Mutating a minibinder against a Pontibacillus competence protein

The target is a competence protein from Pontibacillus, or possibly one domain of it. The site is a largely helical surface, where aromatic and other nonpolar side chains lie among charged ones, with loops along one edge.

Target sequence: MNKNNEILTLEKDIVTPSTMVLAPYHHEWYQATIIDRYAGEIYSEETTSKIIESSCLHWSSAPEGIRRAMRFQLGFHKKSPLAIQPELDLFGFPTISPEQFGCYWIFPRHVWKKGGDKNRSYIIFRNQVRMEFPISYYVLNKQYQRTCEIYFKYKMAIAEQ

Starting minibinder, 73 residues: MEDEKKFFKAVKKAAKYFFKKYGLFSLDLFKEGVKVLIKRLNGNGNKKRKKFFKELKKELEELFDEVKKEEEE

Folding the sequences together gives this model.
Amino acid sequence: MNKNNEILTLEKDIVTPSTMVLAPYHHEWYQATIIDRYAGEIYSEETTSKIIESSCLHWSSAPEGIRRAMRFQLGFHKKSPLAIQPELDLFGFPTISPEQFGCYWIFPRHVWKKGGDKNRSYIIFRNQVRMEFPISYYVLNKQYQRTCEIYFKYKMAIAEQ
Amino acid sequence: MEDEKKFFKAVKKAAKYFFKKYGLFSLDLFKEGVKVLIKRLNGNGNKKRKKFFKELKKELEELFDEVKKEEEE
Repeated sequence: MNKNNEILTLEKDIVTPSTMVLAPYHHEWYQATIIDRYAGEIYSEETTSKIIESSCLHWSSAPEGIRRAMRFQLGFHKKSPLAIQPELDLFGFPTISPEQFGCYWIFPRHVWKKGGDKNRSYIIFRNQVRMEFPISYYVLNKQYQRTCEIYFKYKMAIAEQ
Repeated sequence: MEDEKKFFKAVKKAAKYFFKKYGLFSLDLFKEGVKVLIKRLNGNGNKKRKKFFKELKKELEELFDEVKKEEEE
């Protein structure tokens, strides 16, 4: 019982291949909601930014995890997409600067349809869940495309080895 | 035109490689990434580059259909 709780706590607040969105959550104790394809909504006391940083450290060997966490920090103001663990197709992008509380992280492998207008955007995920985002469709689509380009370049580099 | 043919060959090889490999691979993300890269390389393209882009998109769709058909078997 206690050991199982400790194991769950150690993997707590880590993104996985089934993570669809990290959403900010305005609450007394919780700061984020992890939207998972199978488990649904999982509440976290960590910010979306901290969850991403922890995930970078978790999924790689110590040197690579540190490099990816540093890369995340360096891209903080640029809204840079991130390859958290490329071998698991764990690629994500922020909706706004990750230093802001209102930042969502979206994992494009789960995206089926997207759209919106100059004020709001939405995604329909492959499991039919629909979410709206407080950014324009232009911004959402630009971030999605940036992430796809990184995904393509990574796969091409591996295939050409 | 030789560089473009070499690019097509490399993209097809990569897609087939990852499709057959055990593990995660998203054809939708890969396809979109190729389209984004081609659009940027096209720059402020002319009509010849638009035709090339249209032909590449068609070949990618055919490749994706071929790969998907093999997966179902």

Every structure and outcome here comes from computation, and none from measurement. In the starting model, binder helix 1 rests against the target around F152, K155 and M156, while helix 2 runs from the target's D89 loop across its Y144 to K153 stretch. Each mutant is built from and compared with the baseline, the best design so far.

1. The L29M/V36T mutant shows better predicted binding. Both positions are in helix 2. M29 keeps the leucine's place against target P108, R109, C148 and Y151 but gives up Y144, and T36 meets target Q145 and E149 as the valine did. Binder L37 gains target E149, while binder S26 loses its backbone hydrogen bond to target D89. A flexible methionine may fit more easily, or threonine may suit its polar neighbours. Both mutations are carried forward.

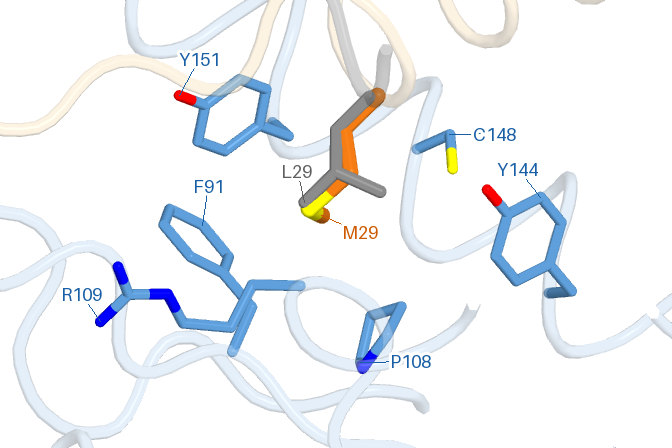
L29M, with the old side chain gray, the new one orange, and target residues including P108, R109, C148 and Y151 blue. These views use one predicted model apiece and draw its polar contacts as dashes; only those that persist from model to model count as bonds in the text.

2. Introduced into this binder, D28E/L37Y is predicted to be a roughly neutral change. Either acid at binder position 28 only grazes target R126. Further along helix 2, Y37 adds target K153 to the leucine's contacts with E149 and F152, but binder A14 slips off target M156. The baseline stays.

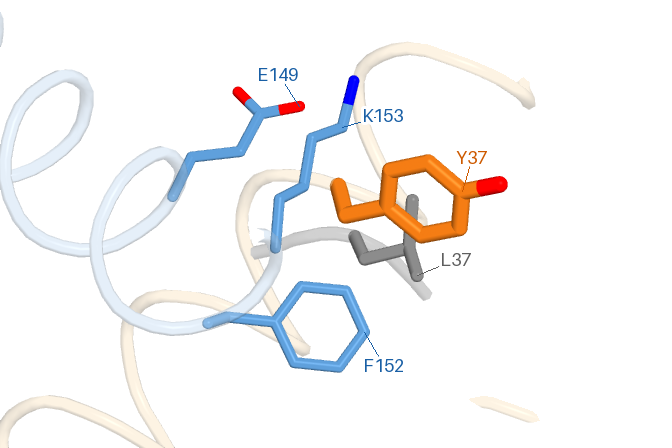
L37Y beside target E149, F152 and K153.

3. In the F18I/F25D mutant, modelled recognition of the target improves over the baseline. In helix 1, I18 keeps target K155 but releases I158 and A159. At the start of helix 2, F25 lay against target K155 with its backbone bonded to D89; D25 instead forms salt bridges with target R37 and R126 and leans on R109. An acid plausibly suits this arginine cluster, though other things move too. Binder Y22 now engages target E87, D89 and R109, while binder A14, L24 and S26 give up contacts. This becomes the baseline.

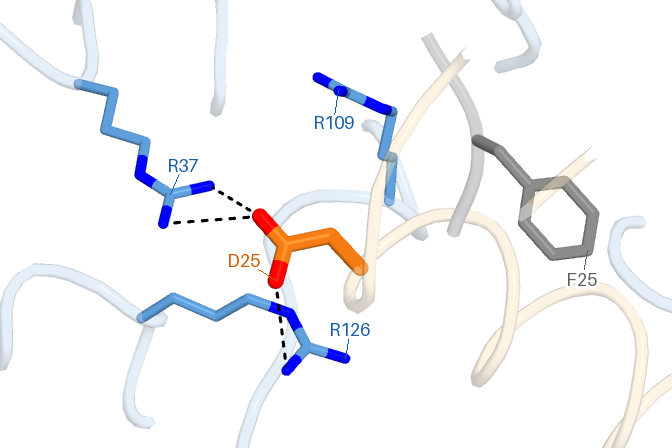
F25D among target R37, R109 and R126, with the old binder laid onto the new pose.

4. M29V/F30Y is computed to be unfavorable against this target. V29 touches the same target residues as the methionine, while Y30 keeps target Y151, F152 and K155 but loses M156. Binder Y22 and S26 lose their hydrogen bonds to target R109, and a new salt bridge from binder K21 to target E87 does not make up the difference. Valine may fill its space less well, or the added hydroxyl may disturb a mostly nonpolar contact.

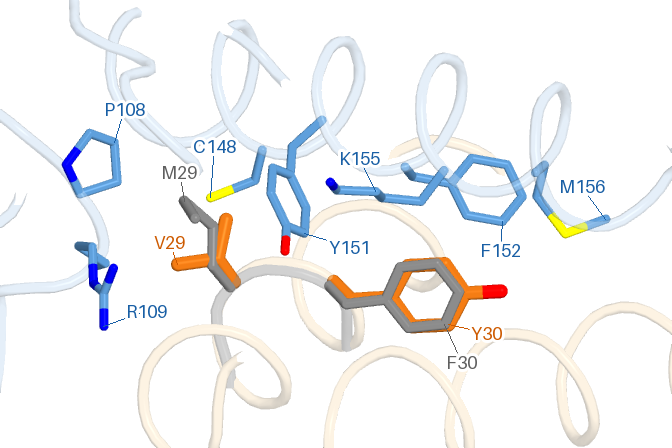
M29V/F30Y with target residues including P108, C148, Y151, F152 and M156.

5. The I18L/G33E mutant shows far poorer predicted binding. In the baseline, I18 rests on target K155, and G33 in helix 2 just brushes target C148, E149 and F152. The mutant cannot be placed reliably, so there are no new contacts to read. Glycine probably lets the helices approach closely, whereas glutamate would add bulk and negative charge beside target E149. I18L may contribute as well.

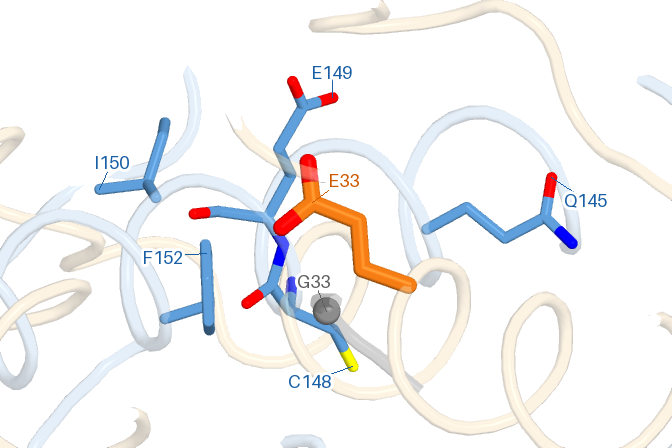
G33E near target C148, E149 and F152, with the mutant laid onto the earlier design's pose.

6. Introduced into helix 1, F7Y/V11Y is expected to make little difference to binding. Y7 leaves target F152 for M156 and E160, while Y11 covers F152 and M156 as the valine did. Binder A10 gains target A159 and E160, but binder Y22 loses its hydrogen bond to target K155, and binder L37 loses target F152. The gains and losses may cancel, and neither mutation is kept.

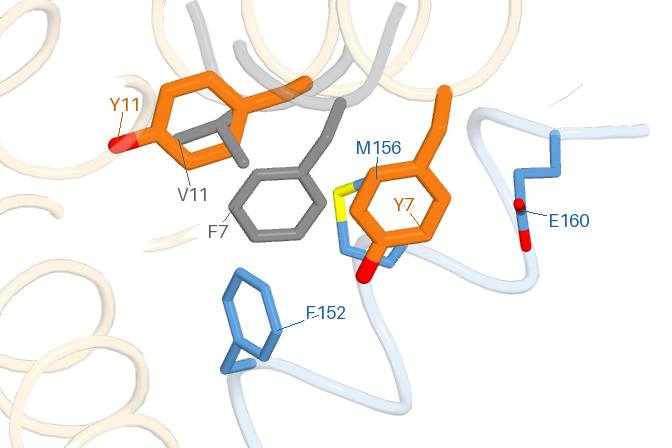
F7Y/V11Y beside target F152, M156 and E160.

7. In the I18H/L37M mutant, predicted recognition is far poorer than in the baseline. H18 stays on target K155 and adds a hydrogen bond to its backbone, and M37 retains the leucine's contacts with target E149 and F152. The losses lie elsewhere: binder Y22, D25 and S26 all give up interactions with target R109. A polar ring at position 18 may unsettle that end of the interface, though the pair cannot establish this.

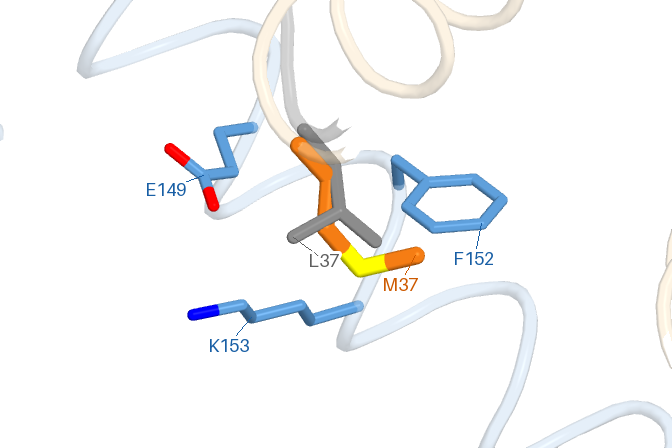
L37M beside target E149, F152 and K153.

8. E32T/G33D is strongly unfavorable in the model. Binder E32 lay along target Y144 and C148 and hydrogen-bonded to Q145, whereas T32 finds no lasting partner. The binder adopts a different pose, in which D33 forms a salt bridge with target R37 and a hydrogen bond with Y38. These new bonds probably reflect displacement from a site with no room for an acid in place of the glycine.

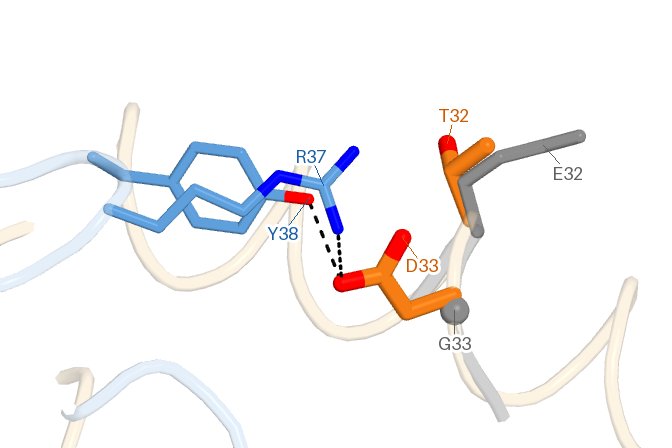
E32T/G33D with target R37 and Y38, the old binder laid onto the new pose.

9. The M29Q/R40A mutant shows poorer computed binding. Q29 keeps target P108, C148 and Y151 but loses R109, and it puts an amide in largely nonpolar surroundings. Late in helix 2, A40 gives up the arginine's salt bridge to target E149, along with its like-charge approach to K153. Binder L37 also loses target E149. Either mutation could account for the cost.

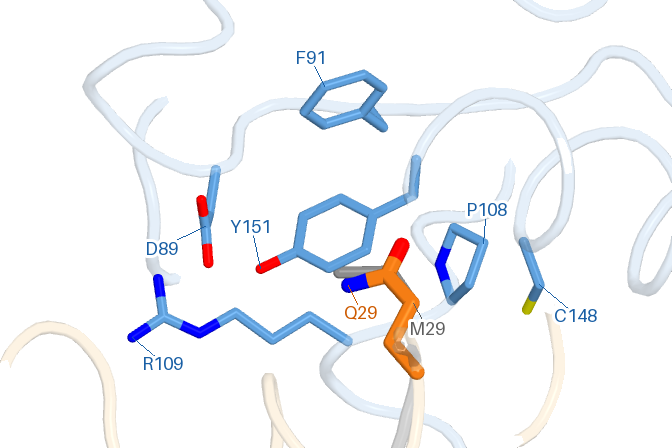
M29Q among target residues including P108, R109, C148 and Y151.

10. Introduced into this binder, K13Q/Y22R is about neutral for predicted binding. Position 13 in helix 1 makes no persistent target contact with either side chain. Binder Y22 hydrogen-bonded to target K155 and the backbone of E87; R22 trades these for a salt bridge with target D89 and keeps the backbone bond to R109. It looks like an even exchange, and the baseline stands.

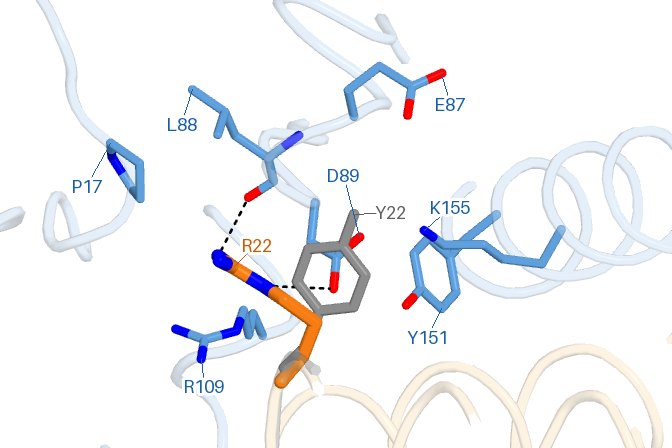
Y22R with target residues including E87, D89, R109 and K155.

11. In the E32D/L37E mutant, modelled recognition is about equal to the baseline's. The shorter D32 still lies against target Y144 and C148, with its hydrogen bond moved from Q145 to Y144. E37 keeps target F152 but brings a like charge near E149, and binder M29 loses target C148. The contacts do not explain why this costs so little. Neither mutation is retained.

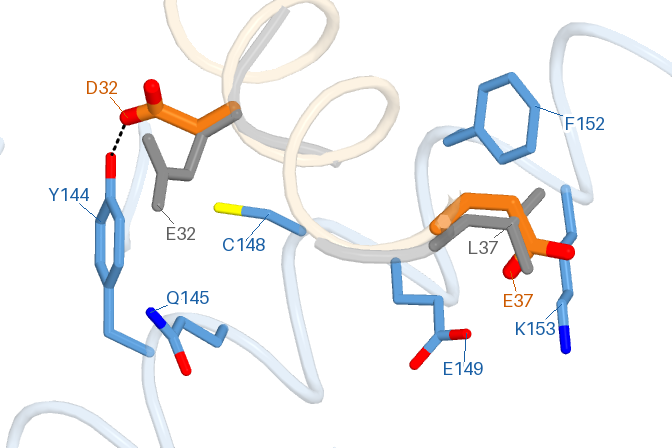
E32D/L37E along target Y144, Q145, C148, E149 and F152.

12. I18Q/E32N is predicted to be strongly unfavorable. Q18 remains on target K155 and adds a hydrogen bond to Y151. N32 swaps the glutamate's bond to target Q145 for one to Y144, much as the tolerated aspartate did. Binder Y22 and S26 again lose their hydrogen bonds to target R109. The resemblance to mutant 7 casts suspicion on a polar residue at 18, although the lost charge at 32 may also matter.

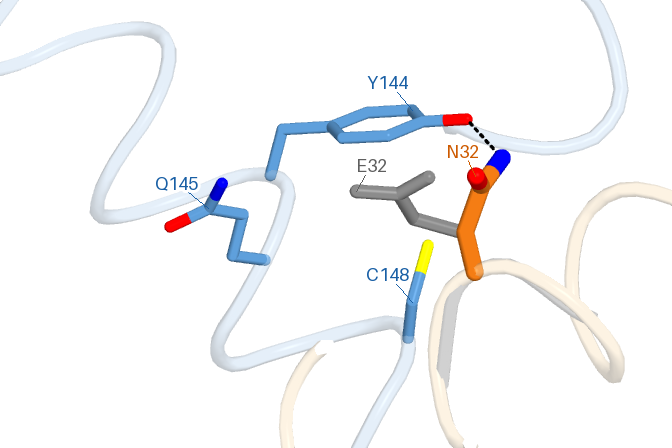
E32N beside target Y144, Q145 and C148.

13. The K13R/R40S mutant shows essentially unchanged predicted binding. R13, like the lysine, has no regular target partner, and S40 loses both the salt bridge to target E149 and the proximity to K153. Attraction and repulsion may have roughly balanced there. Since R40 seems dispensable, M29Q becomes the likelier cause of the decline in mutant 9. The baseline is unchanged.

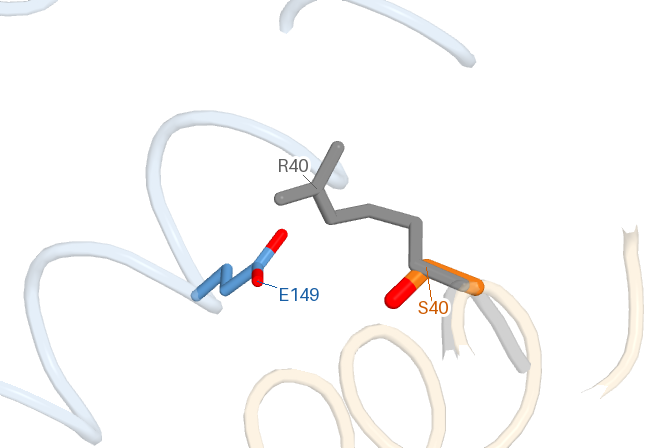
R40S near target E149.

14. Introduced into helix 2, E32M/G33H is a large setback for computed binding. No dependable arrangement of the complex emerges. Methionine cannot reproduce the glutamate's hydrogen bond to target Q145, and histidine puts a ring where glycine skimmed target C148, E149 and F152. Both acids and now histidine at 33 accompany large losses, which suggests a problem of size, though each came with a second mutation.

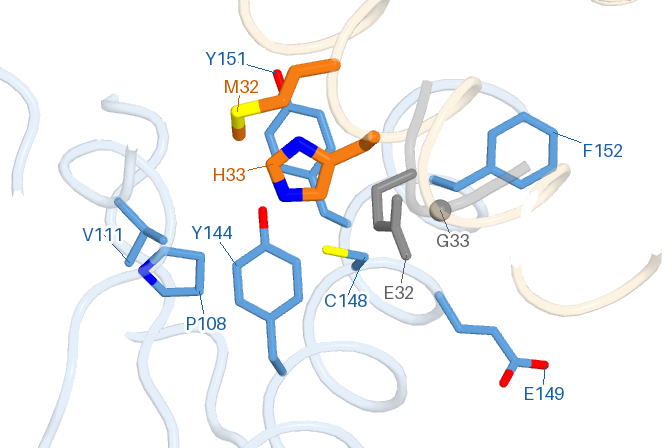
E32M/G33H with target residues including Y144, C148, E149 and F152.

15. In the K13N/F30Y mutant, predicted recognition is poorer than in the baseline. Position 13 remains without a stable contact. As in mutant 4, Y30 holds target Y151, F152 and K155 but loses M156, which binder A10 picks up. Other replacements at 13 were tolerated, so F30Y is the probable cause, perhaps because its hydroxyl is awkward to bury here.

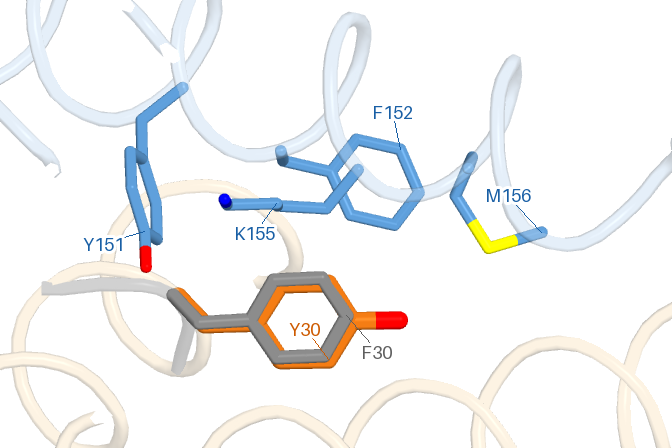
F30Y against target Y151, F152, K155 and M156.

16. A14V/L37Y is favorable in the model. In helix 1, A14 hardly reached target M156 and A159, whereas V14 sits against K155 and M156, and nearby binder I18 gains target Y151. Y37 again adds target K153 to E149 and F152. L37Y brought no clear gain in mutant 2, so valine filling a gap is an attractive explanation, but that comparison involved another partner mutation and an earlier baseline. Both mutations are carried forward.

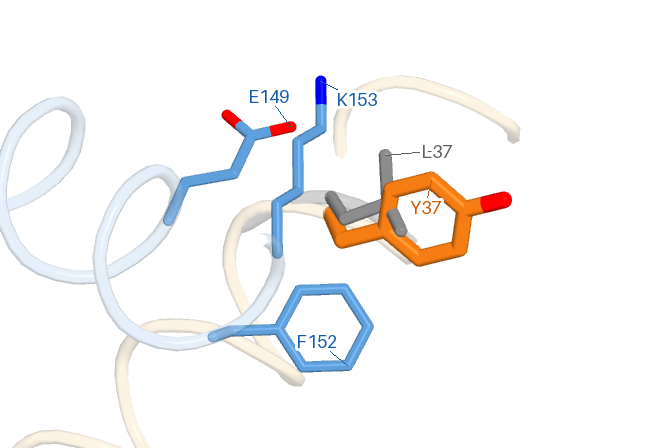
L37Y with target E149, F152 and K153.

17. The I18Y/V34E mutant shows far poorer predicted binding. Where I18 nestled against target Y151 and K155, Y18 only skims K155. Binder Y22 loses target L88 and its hydrogen bonds to E87 and R109. In helix 2, E34 still meets target F152, but offers that ring a charged side chain in place of a nonpolar one. Either change could hurt; ring size alone is an incomplete explanation, since the starting design accommodated F18.

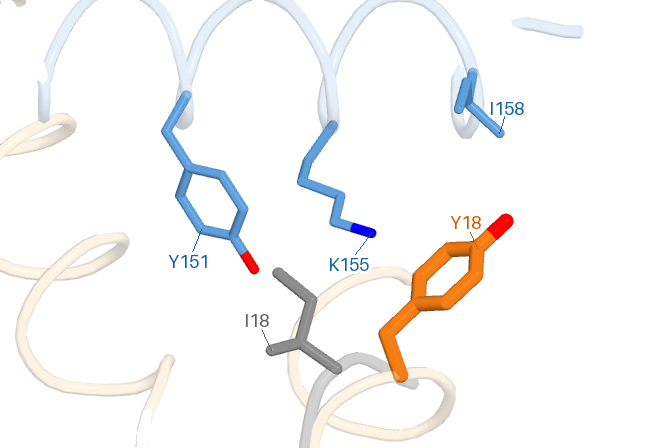
I18Y near target Y151, K155 and I158.

18. Introduced into this binder, D28E/K35F is expected to leave binding about the same. In this baseline D28 forms a salt bridge with target R126, which the longer E28 scarcely contacts. Position 35, also in helix 2, has no consistent target contact as lysine or phenylalanine. The bridge may matter little because binder D25 also pairs with target R126. Neither mutation is kept.

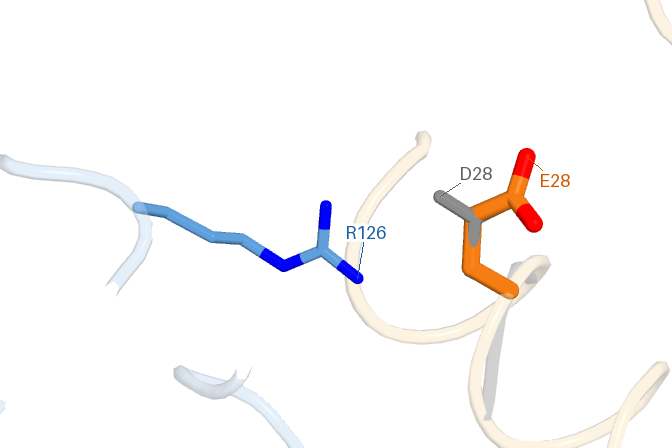
D28E beside target R126.

The best design overall is mutant 16, which carries A14V/F18I/F25D/L29M/V36T/L37Y. Its predicted binding is far better than that of the starting design, and its interface is modelled with confidence.

Final sequence: MEDEKKFFKAVKKVAKYIFKKYGLDSLDMFKEGVKTYIKRLNGNGNKKRKKFFKELKKELEELFDEVKKEEEE

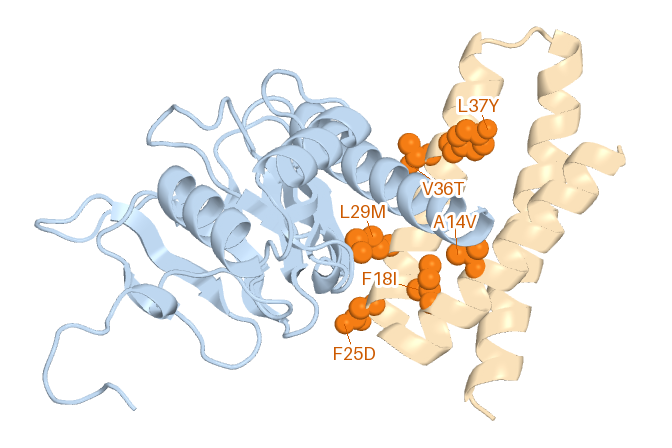
The final complex, with the target pale blue, the binder pale orange and side chains that differ from the start as orange spheres.

The predictions favor a closely fitted nonpolar core over target C148, Y151, F152, K155 and M156. On the binder, that means phenylalanine at 30, methionine at 29, and modest branched side chains at 14, 18 and 34, supported by F7 and V11. Glycine at 33 appears to let helix 2 lie close to the target. Because the mutations came in pairs, these individual preferences are inferences.

Around that core, the predictions favor polar complementarity: aspartate at binder position 25 facing target R37, R109 and R126, with binder Y22 and S26 hydrogen-bonding to target R109 and the E87 to D89 loop. Every mutant seen to lose those bonds to R109 fares worse. Binder T36 and Y37 cover the polar edge around target E149, while positions 7, 11, 13, 28, 35, 37 and 40 allow some variation, as do 22 with arginine and 32 with aspartate.

The changes to avoid, on these predictions, are a side chain at binder position 33, tyrosine at 30, a polar residue at 18, a shorter or polar residue at 29, and possibly a charge at 34.